A tyrosine on a helix of a bacterial YdhG-like domain-containing protein lay at the heart of the site studied here, where a nanobody met its ring, hydroxyl and backbone.

Target sequence: MSDLPAVFAALTKIMQPYASTLDVKKDDTSELYVDTTHIQKNKKPLFFGAVQIKKSYVSYHLMPVYVKPELLDGLSPELTARMQGKSCFNFSKVEAPLFKELAALTKAGYASYKAQGFV

Starting nanobody: EVQLVESGGGLVQAGGSLRLSCAASGFTVSDYLMYWYRQAPGKQRVVVASIYFNGGTYYSNSVKGRFTISRDNAKNTVYLQMNSLKPEDTAVYYCARIEIDGYSPYEHWGQGTQVTVSS

A model of the two together, with the target as the first chain:
Amino acid sequence: MSDLPAVFAALTKIMQPYASTLDVKKDDTSELYVDTTHIQKNKKPLFFGAVQIKKSYVSYHLMPVYVKPELLDGLSPELTARMQGKSCFNFSKVEAPLFKELAALTKAGYASYKAQGFV
Amino acid sequence: EVQLVESGGGLVQAGGSLRLSCAASGFTVSDYLMYWYRQAPGKQRVVVASIYFNGGTYYSNSVKGRFTISRDNAKNTVYLQMNSLKPEDTAVYYCARIEIDGYSPYEHWGQGTQVTVSS
């Protein structure tokens, strides 16, 4: 049985430094959901990322990699294997090397949003 | 009503150039993230280039240095200049308006324009 709360805690530690300067919409034991403060012309805030416990895994959402797919160039095959769709990574256990790589990707994602004026 | 009409496709020899156009109505192109996608036969639709309202542009590795996305706000039109075309660039090319609302983007596509690159 995977320890999903431990996976969630480890993944939220990756996102929390960025969340502290952004617009946290949800922050509980099963979900961290973070928008930027940038309001799109459709009046909706621009999503940054989220961590969400699912039934058998924890999902890590990072919208900057959808906006700029080039951020995924050079991603390890192991981290790539955890992707679902274009901006989500799924984990059922704590995987420290992959989480370190994911932290670097999150930093690059935030920097990409900043360069575009979203943060 | 949101509409996107792609044009400018055709048959071209390898090494040649084409310029695709995406005429938009029902919204202002500079207010949204705009993508060019392509879909080769039997393959998934993939992003090749994007542009946002601040003029920032991003390219997939397979087209970087060869393709240029741009827009003309007076004509409400997005362009894809395609140089040094290769047979691997053969695909239907779609223009899309991207609306980011939570976990998953909502994508409005045009009907596409065929690009065929002969060797």
């Amino acid at each position: 049985m995977s320890d999903l709360p431990a996976v969630f805690a480890a993944l939220t530690k990756i996102m929390q430094p960025y969340a502290s300067t952004l617009d946290v919409k949800k922050d509980d034991t099963s979900e961290l959901y973070v928008d930027t403060t940038h309001i799109q012309k459709n009046k909706k805030p621009l999503f940054f990322g989220a961590v969400q416990i699912k039934k058998s895994y924890v999902s890590y959402h990072l919208m900057p990699v959808y906006v700029k797919p080039e951020l995924l160039d050079g991603l390890s095959p192991e981290l790539t294997a955890r992707m679902q769709g274009k901006s989500c990574f799924n984990f059922s256990k704590v995987e420290a090397p992959l989480f370190k790589e994911l932290a670097a990707l999150t930093k690059a994602g935030y920097a990409s949003y900043k360069a575009q004026g979203f943060v | 009503e949101v509409q996107l009409v792609e044009s400018g496709g055709g048959l071209v020899q390898a090494g040649g150039s084409l310029r695709l156009s995406c005429a938009a109505s029902g919204f202002t192109v500079s207010d949204y993230l705009m993508y060019w996608y392509r879909q080769a036969p039997g393959k998934q639709r993939v992003v090749v280039a994007s542009i946002y309202f601040n003029g920032g542009t991003y390219y997939s590795n397979s087209v970087k240095g060869r393709f240029t996305i741009s827009r003309d706000n007076a004509k409400n039109t997005v362009y894809l200049q395609m140089n040094s075309l290769k047979p691997e660039d053969t695909a239907v090319y779609y223009c899309a308006r991207i609306e980011i609302d939570g976990y998953s983007p909502y994508e409005h596509w045009g009907q596409g324009t065929q690009v065929t690159v002969s060797s």

All structures and binding outcomes described here were computed, not measured. Numbering runs sequentially along each chain and follows no antibody scheme.

That tyrosine, target Tyr66, shared a largely nonpolar patch with Met63 and Val67. The binder's CDR1 and CDR3 loops covered this patch, CDR3 continued onto the target's strands, and CDR2 lay near target Gln116. Each variant was compared with the parent sequence, meaning the best design up to that point.

E99G removed a CDR3 glutamate that formed a salt bridge with target Lys44. The variant ranked worse. Gly99 made no lasting contact, so the lost charge pair may have mattered, as may the extra flexibility that glycine gives a loop.

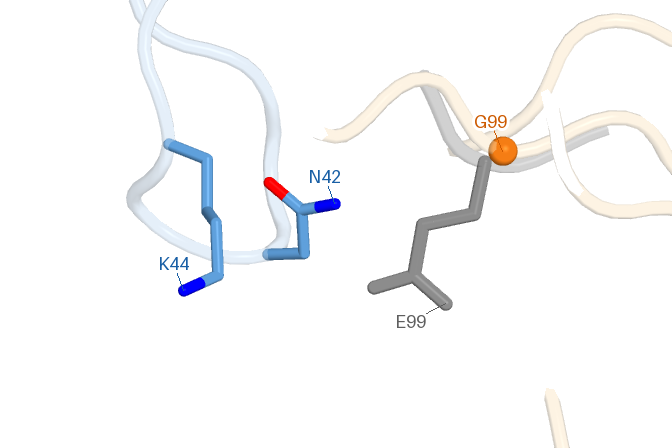
E99G near target Asn42 and Lys44, with the old side chain in gray, the new one in orange and target residues in blue. Throughout, dashed lines are the polar contacts of just the one model drawn; the description keeps to bonds found in a majority of the models.

In CDR2, N54T replaced an asparagine that hydrogen-bonded to the backbone of target Gln116. The ranking was essentially unchanged, and the parent sequence was kept. Thr54 only grazed Gln116, and binder Tyr103 lost its hydrogen bond to target Gln52, suggesting that neither bond was essential.

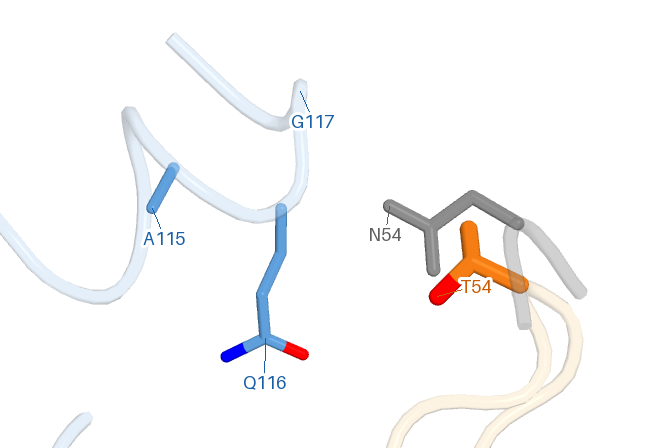
N54T beside target Ala115, Gln116 and Gly117.

G102W put tryptophan where a CDR3 glycine lightly brushed target Tyr33, Phe47 and Met63. It ranked far worse, and the binder could not be placed reliably. Probably the large ring had no room, or the loop needed a backbone shape that glycine adopts more easily.

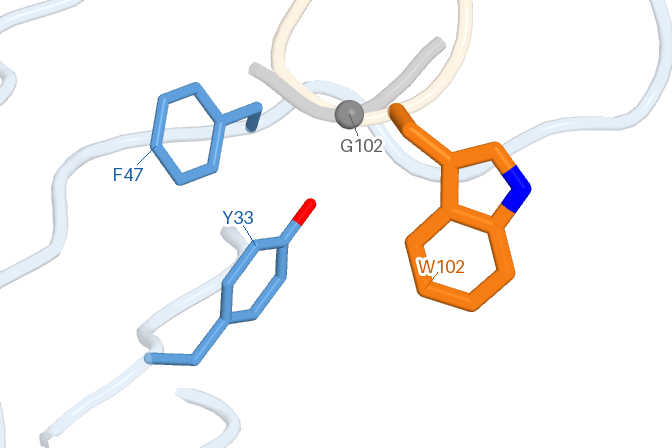
G102W with target Tyr33 and Phe47.

N54S+I100T changed both the asparagine bonded to target Gln116 and a CDR3 isoleucine, which rested against target Leu46 and Met63 while its backbone bonded to Gln40. The pair ranked far worse and gave no dependable binding geometry. Since position 54 had tolerated threonine, suspicion fell on the smaller, more polar residue at 100, though neither replacement was tested alone.

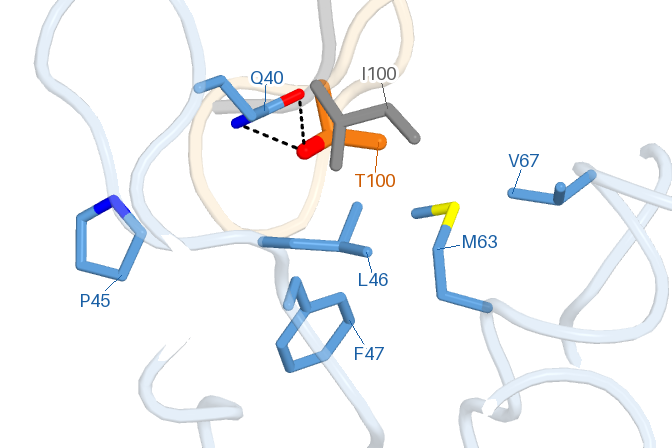
I100T among target Gln40, Leu46, Phe47, Met63 and Val67.

I100E, on its own, exchanged that isoleucine beside target Leu46 and Met63 for glutamate. This too ranked far worse, with the binder's placement uncertain. Burying a charge among nonpolar side chains strips away its water without offering a partner, a likely source of the penalty.

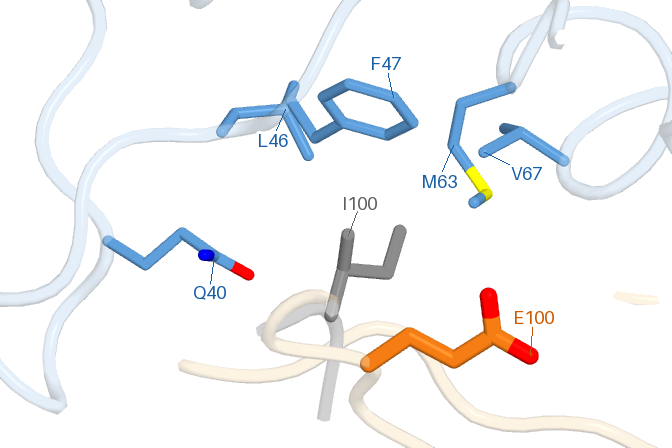
I100E laid onto the parent's pose, near target Gln40, Leu46 and Met63.

P105L replaced a CDR3 proline lying against target Met63 and Tyr66. The result ranked worse. Leu105 kept both contacts, but others shifted: binder Glu99 lost its salt bridge, and Tyr103 traded target Glu31 and Ala50 for Phe47, while binder Ile100 gained a backbone bond to target Asn42. Proline's rigidity may have been holding the loop in shape.

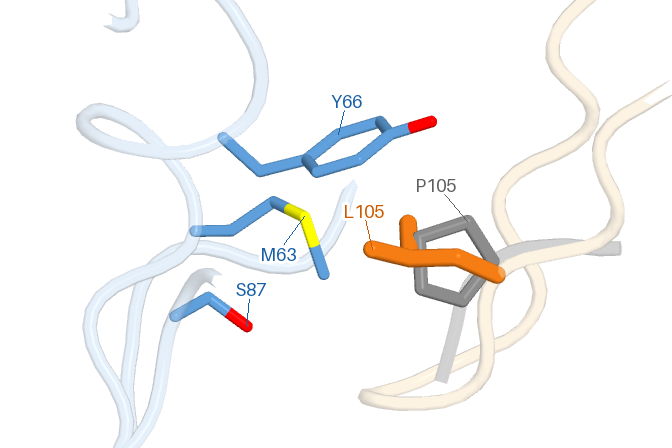
P105L beside target Met63, Tyr66 and Ser87.

L33M+G56N altered a CDR1 leucine touching target Val67 and a CDR2 glycine with no persistent contact. This variant ranked better and became the parent sequence. Met33 stayed on Val67, and Asn56 just reached target Ala115 and Gln116. Binder Tyr52 gained a hydrogen bond to the Val67 backbone, and binder Ile100 and Tyr103 added packing on target Tyr66 and Phe47, respectively. Closer packing may have outweighed the loss of some polar contacts, including the Glu99 salt bridge, but neither replacement could be credited separately.

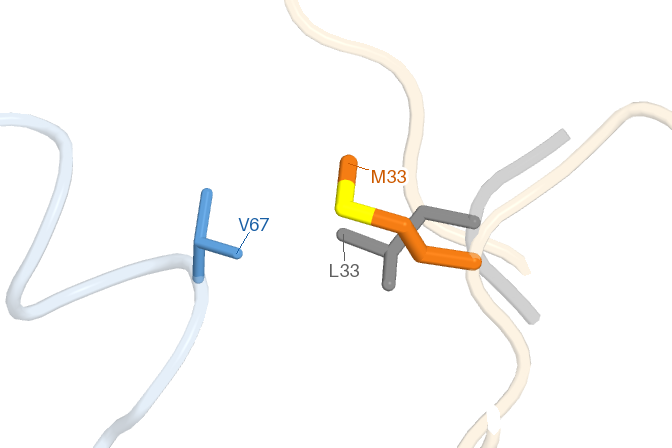
L33M next to target Val67.

P105L was then tried in this new parent, where the proline still met target Met63 and Tyr66. Again it ranked worse. Leucine retained those partners, and binder Phe53 picked up contact with target His38. The contacts did not explain the drop, leaving loop shape a plausible cause.

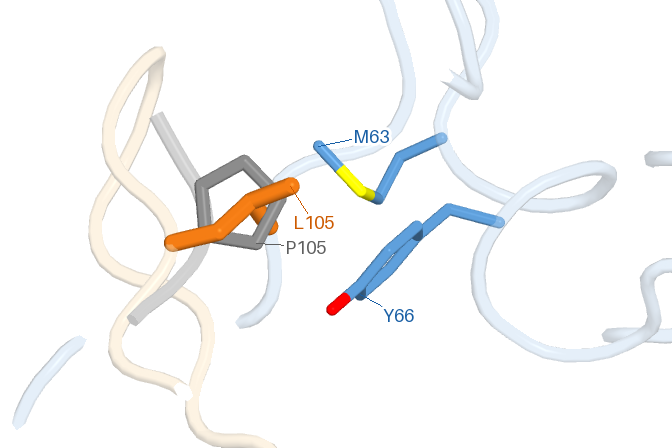
P105L in the L33M+G56N background, with target Met63 and Tyr66.

Y35F+E107W changed binder Tyr35, which touched target Val67 and bonded to its backbone, and binder Glu107, which bonded to target Tyr66 and paired with Lys86. Together they ranked far worse, and no trustworthy pose emerged. Losing the hydroxyl, losing the carboxylate or adding tryptophan's bulk could each have disturbed the central patch.

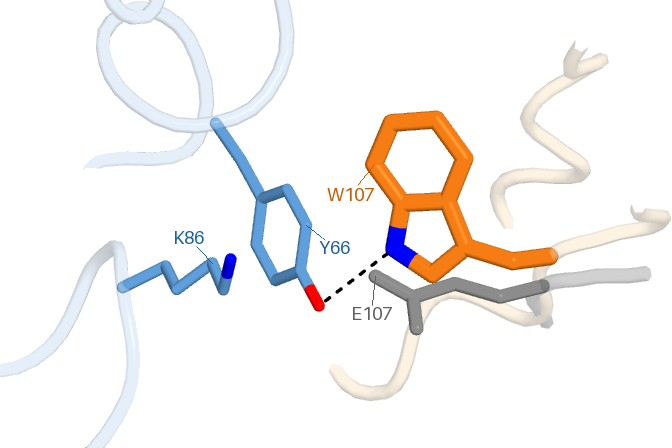
E107W with target Tyr66 and Lys86.

Y52R exchanged a CDR2 tyrosine that lay against target Val67 and Gln116 and bonded to the Val67 backbone. Arginine ranked worse. It preserved that bond and added one to Gln116, but no longer packed against Val67. The ring's fit was apparently worth more than another hydrogen bond.

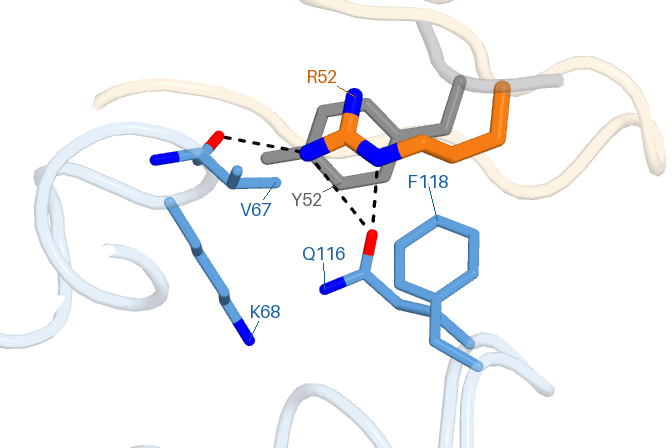
Y52R among target Val67, Lys68, Gln116 and Phe118.

I100L+Y103L involved two CDR3 residues. Ile100 sat against target Leu46, Met63, Tyr66 and Val67, while Tyr103 bonded to target Glu31 and nestled among Tyr33, Phe47, Ala50 and His61. The variant ranked worse. Leu100 lost Val67 despite an added backbone bond to target Asn42, Leu103 lost Glu31 and Ala50, and binder Pro105 left Met63. Nonpolar character alone seemed insufficient, though the cost could have come from either position.

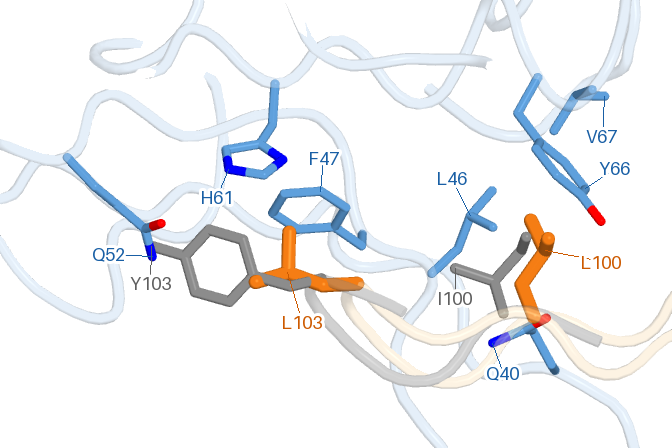
I100L+Y103L with target Leu46, Phe47, His61, Tyr66 and Val67.

Y58S shortened a CDR2 side chain that leaned on target Lys68. It ranked better and was carried forward. Ser58 hydrogen-bonded to target Glu70, binder Asn56 bonded to target Gln116 and the Ala115 backbone, and binder Phe53 met target His38. The smaller residue probably let CDR2 settle closer while supplying a well-placed hydroxyl.

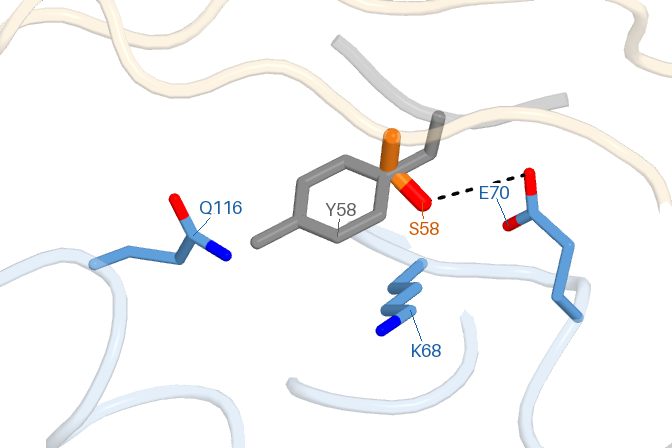
Y58S near target Lys68, Glu70 and Gln116.

I98L moved the branch point of a CDR3 side chain resting on target Tyr66. Ranking better, this variant became the parent sequence. Leu98 reached both Tyr66 and Val67, suggesting a closer match of shape at the same size. Elsewhere, binder Tyr32 met target Lys41 and binder Asn54 bonded to the target's Ala115 backbone, while some contacts lapsed, including the Glu107 salt bridge to target Lys86.

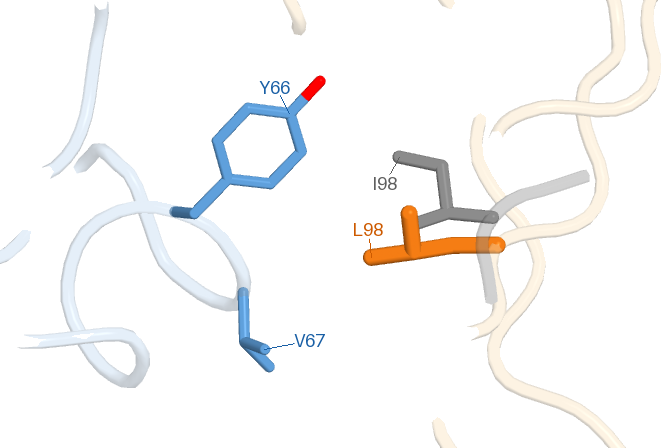
I98L beside target Tyr66 and Val67.

S104D introduced a charge at a CDR3 serine that had no regular target partner. It ranked worse. Asp104 found no partner either, but neighboring Tyr103 lost target Glu31 and Ala50, and binder Tyr35 lost its packing on target Val67. The effect was presumably indirect, through the loop's conformation.

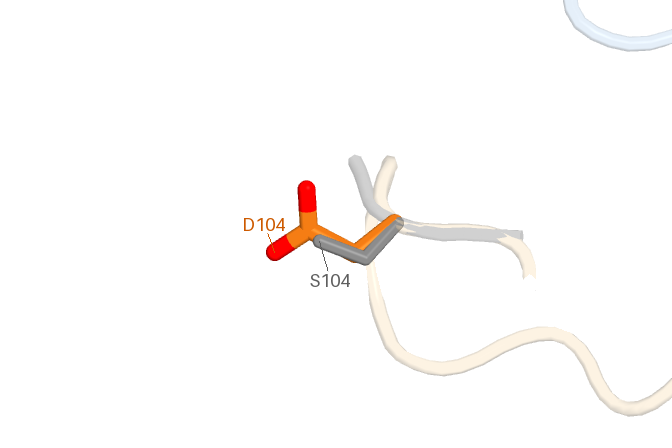
S104D, with no target residue close enough to be drawn.

S58R+Y103R replaced the serine that touched target Lys68 and bonded to Glu70, along with the tyrosine that bonded to target Glu31 and Gln52 amid aromatic neighbors. The combination ranked far worse. Arg58 lost the Glu70 bond and brought positive charge close to Lys68, while Arg103 formed a salt bridge with Glu31 but stopped packing on target Ala50 and Gln52. Repulsion at 58 and a poorer fit at 103 may both have contributed.

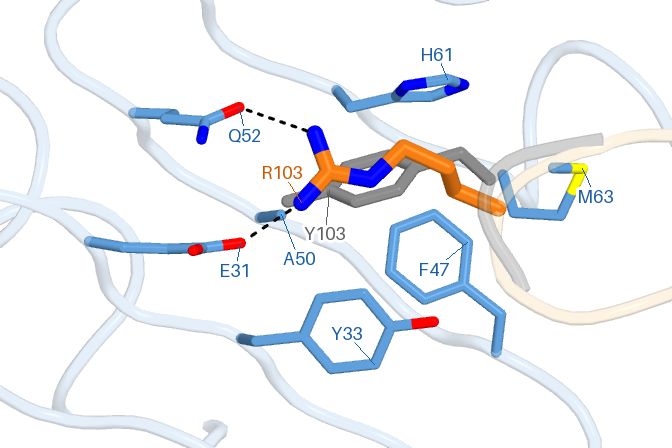
Y103R among target Glu31, Tyr33, Phe47, Ala50, Gln52 and His61.

Y52V+F53D removed adjacent CDR2 rings, Tyr52 on target Val67 and Gln116, and Phe53 on target His38 and Phe118. This variant ranked worse. Val52 touched only Phe118, Asp53 bonded to His38 and the backbone of target Lys41, and binder Asn54 lost its bond to target Ala115. The new polar contacts seemingly did not repay the lost aromatic packing and the bond to the Val67 backbone, although the two replacements were not separated.

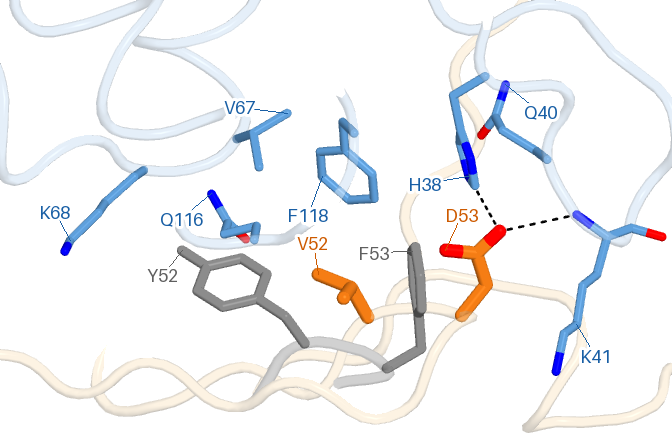
Y52V+F53D near target His38, Lys41, Val67, Gln116 and Phe118.

The best design overall was L33M+G56N+Y58S+I98L. It ranked far better than the starting nanobody, and its interface was predicted with confidence.

Final sequence: EVQLVESGGGLVQAGGSLRLSCAASGFTVSDYMMYWYRQAPGKQRVVVASIYFNGNTSYSNSVKGRFTISRDNAKNTVYLQMNSLKPEDTAVYYCARLEIDGYSPYEHWGQGTQVTVSS

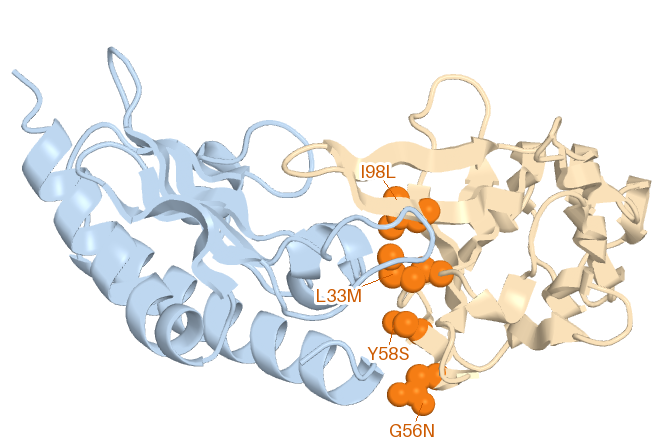
The whole final complex, with the target in pale blue, the binder in pale orange and side chains that differ from the start as orange spheres.

The predictions favored a binder that fitted closely around target Met63, Tyr66 and Val67, using leucine at 98, isoleucine at 100 and proline at 105, with Tyr35 and Glu107 supplying hydrogen bonds. Binder Met33 and Asn56 were favored as a pair. Tyrosine suited binder positions 52 and 103, where it could both pack and hydrogen-bond, the first at target Val67 and the second in the aromatic pocket beside target Glu31. Binder Phe53 covered target His38 and Phe118, and a small, neutral serine at 58 suited the space by target Lys68 and Glu70.

In the binder, the predictions disfavored a negative charge at 100 or 104, bulk at Gly102, glycine at 99, leucine at 105 and arginine at 52. Evidence from paired replacements also cautioned against threonine at 100, a positive charge near target Lys68, and giving up Tyr103 or the polar groups of Tyr35 and Glu107. On this target, an added hydrogen bond or salt bridge generally did not make up for an aromatic ring that already fitted well.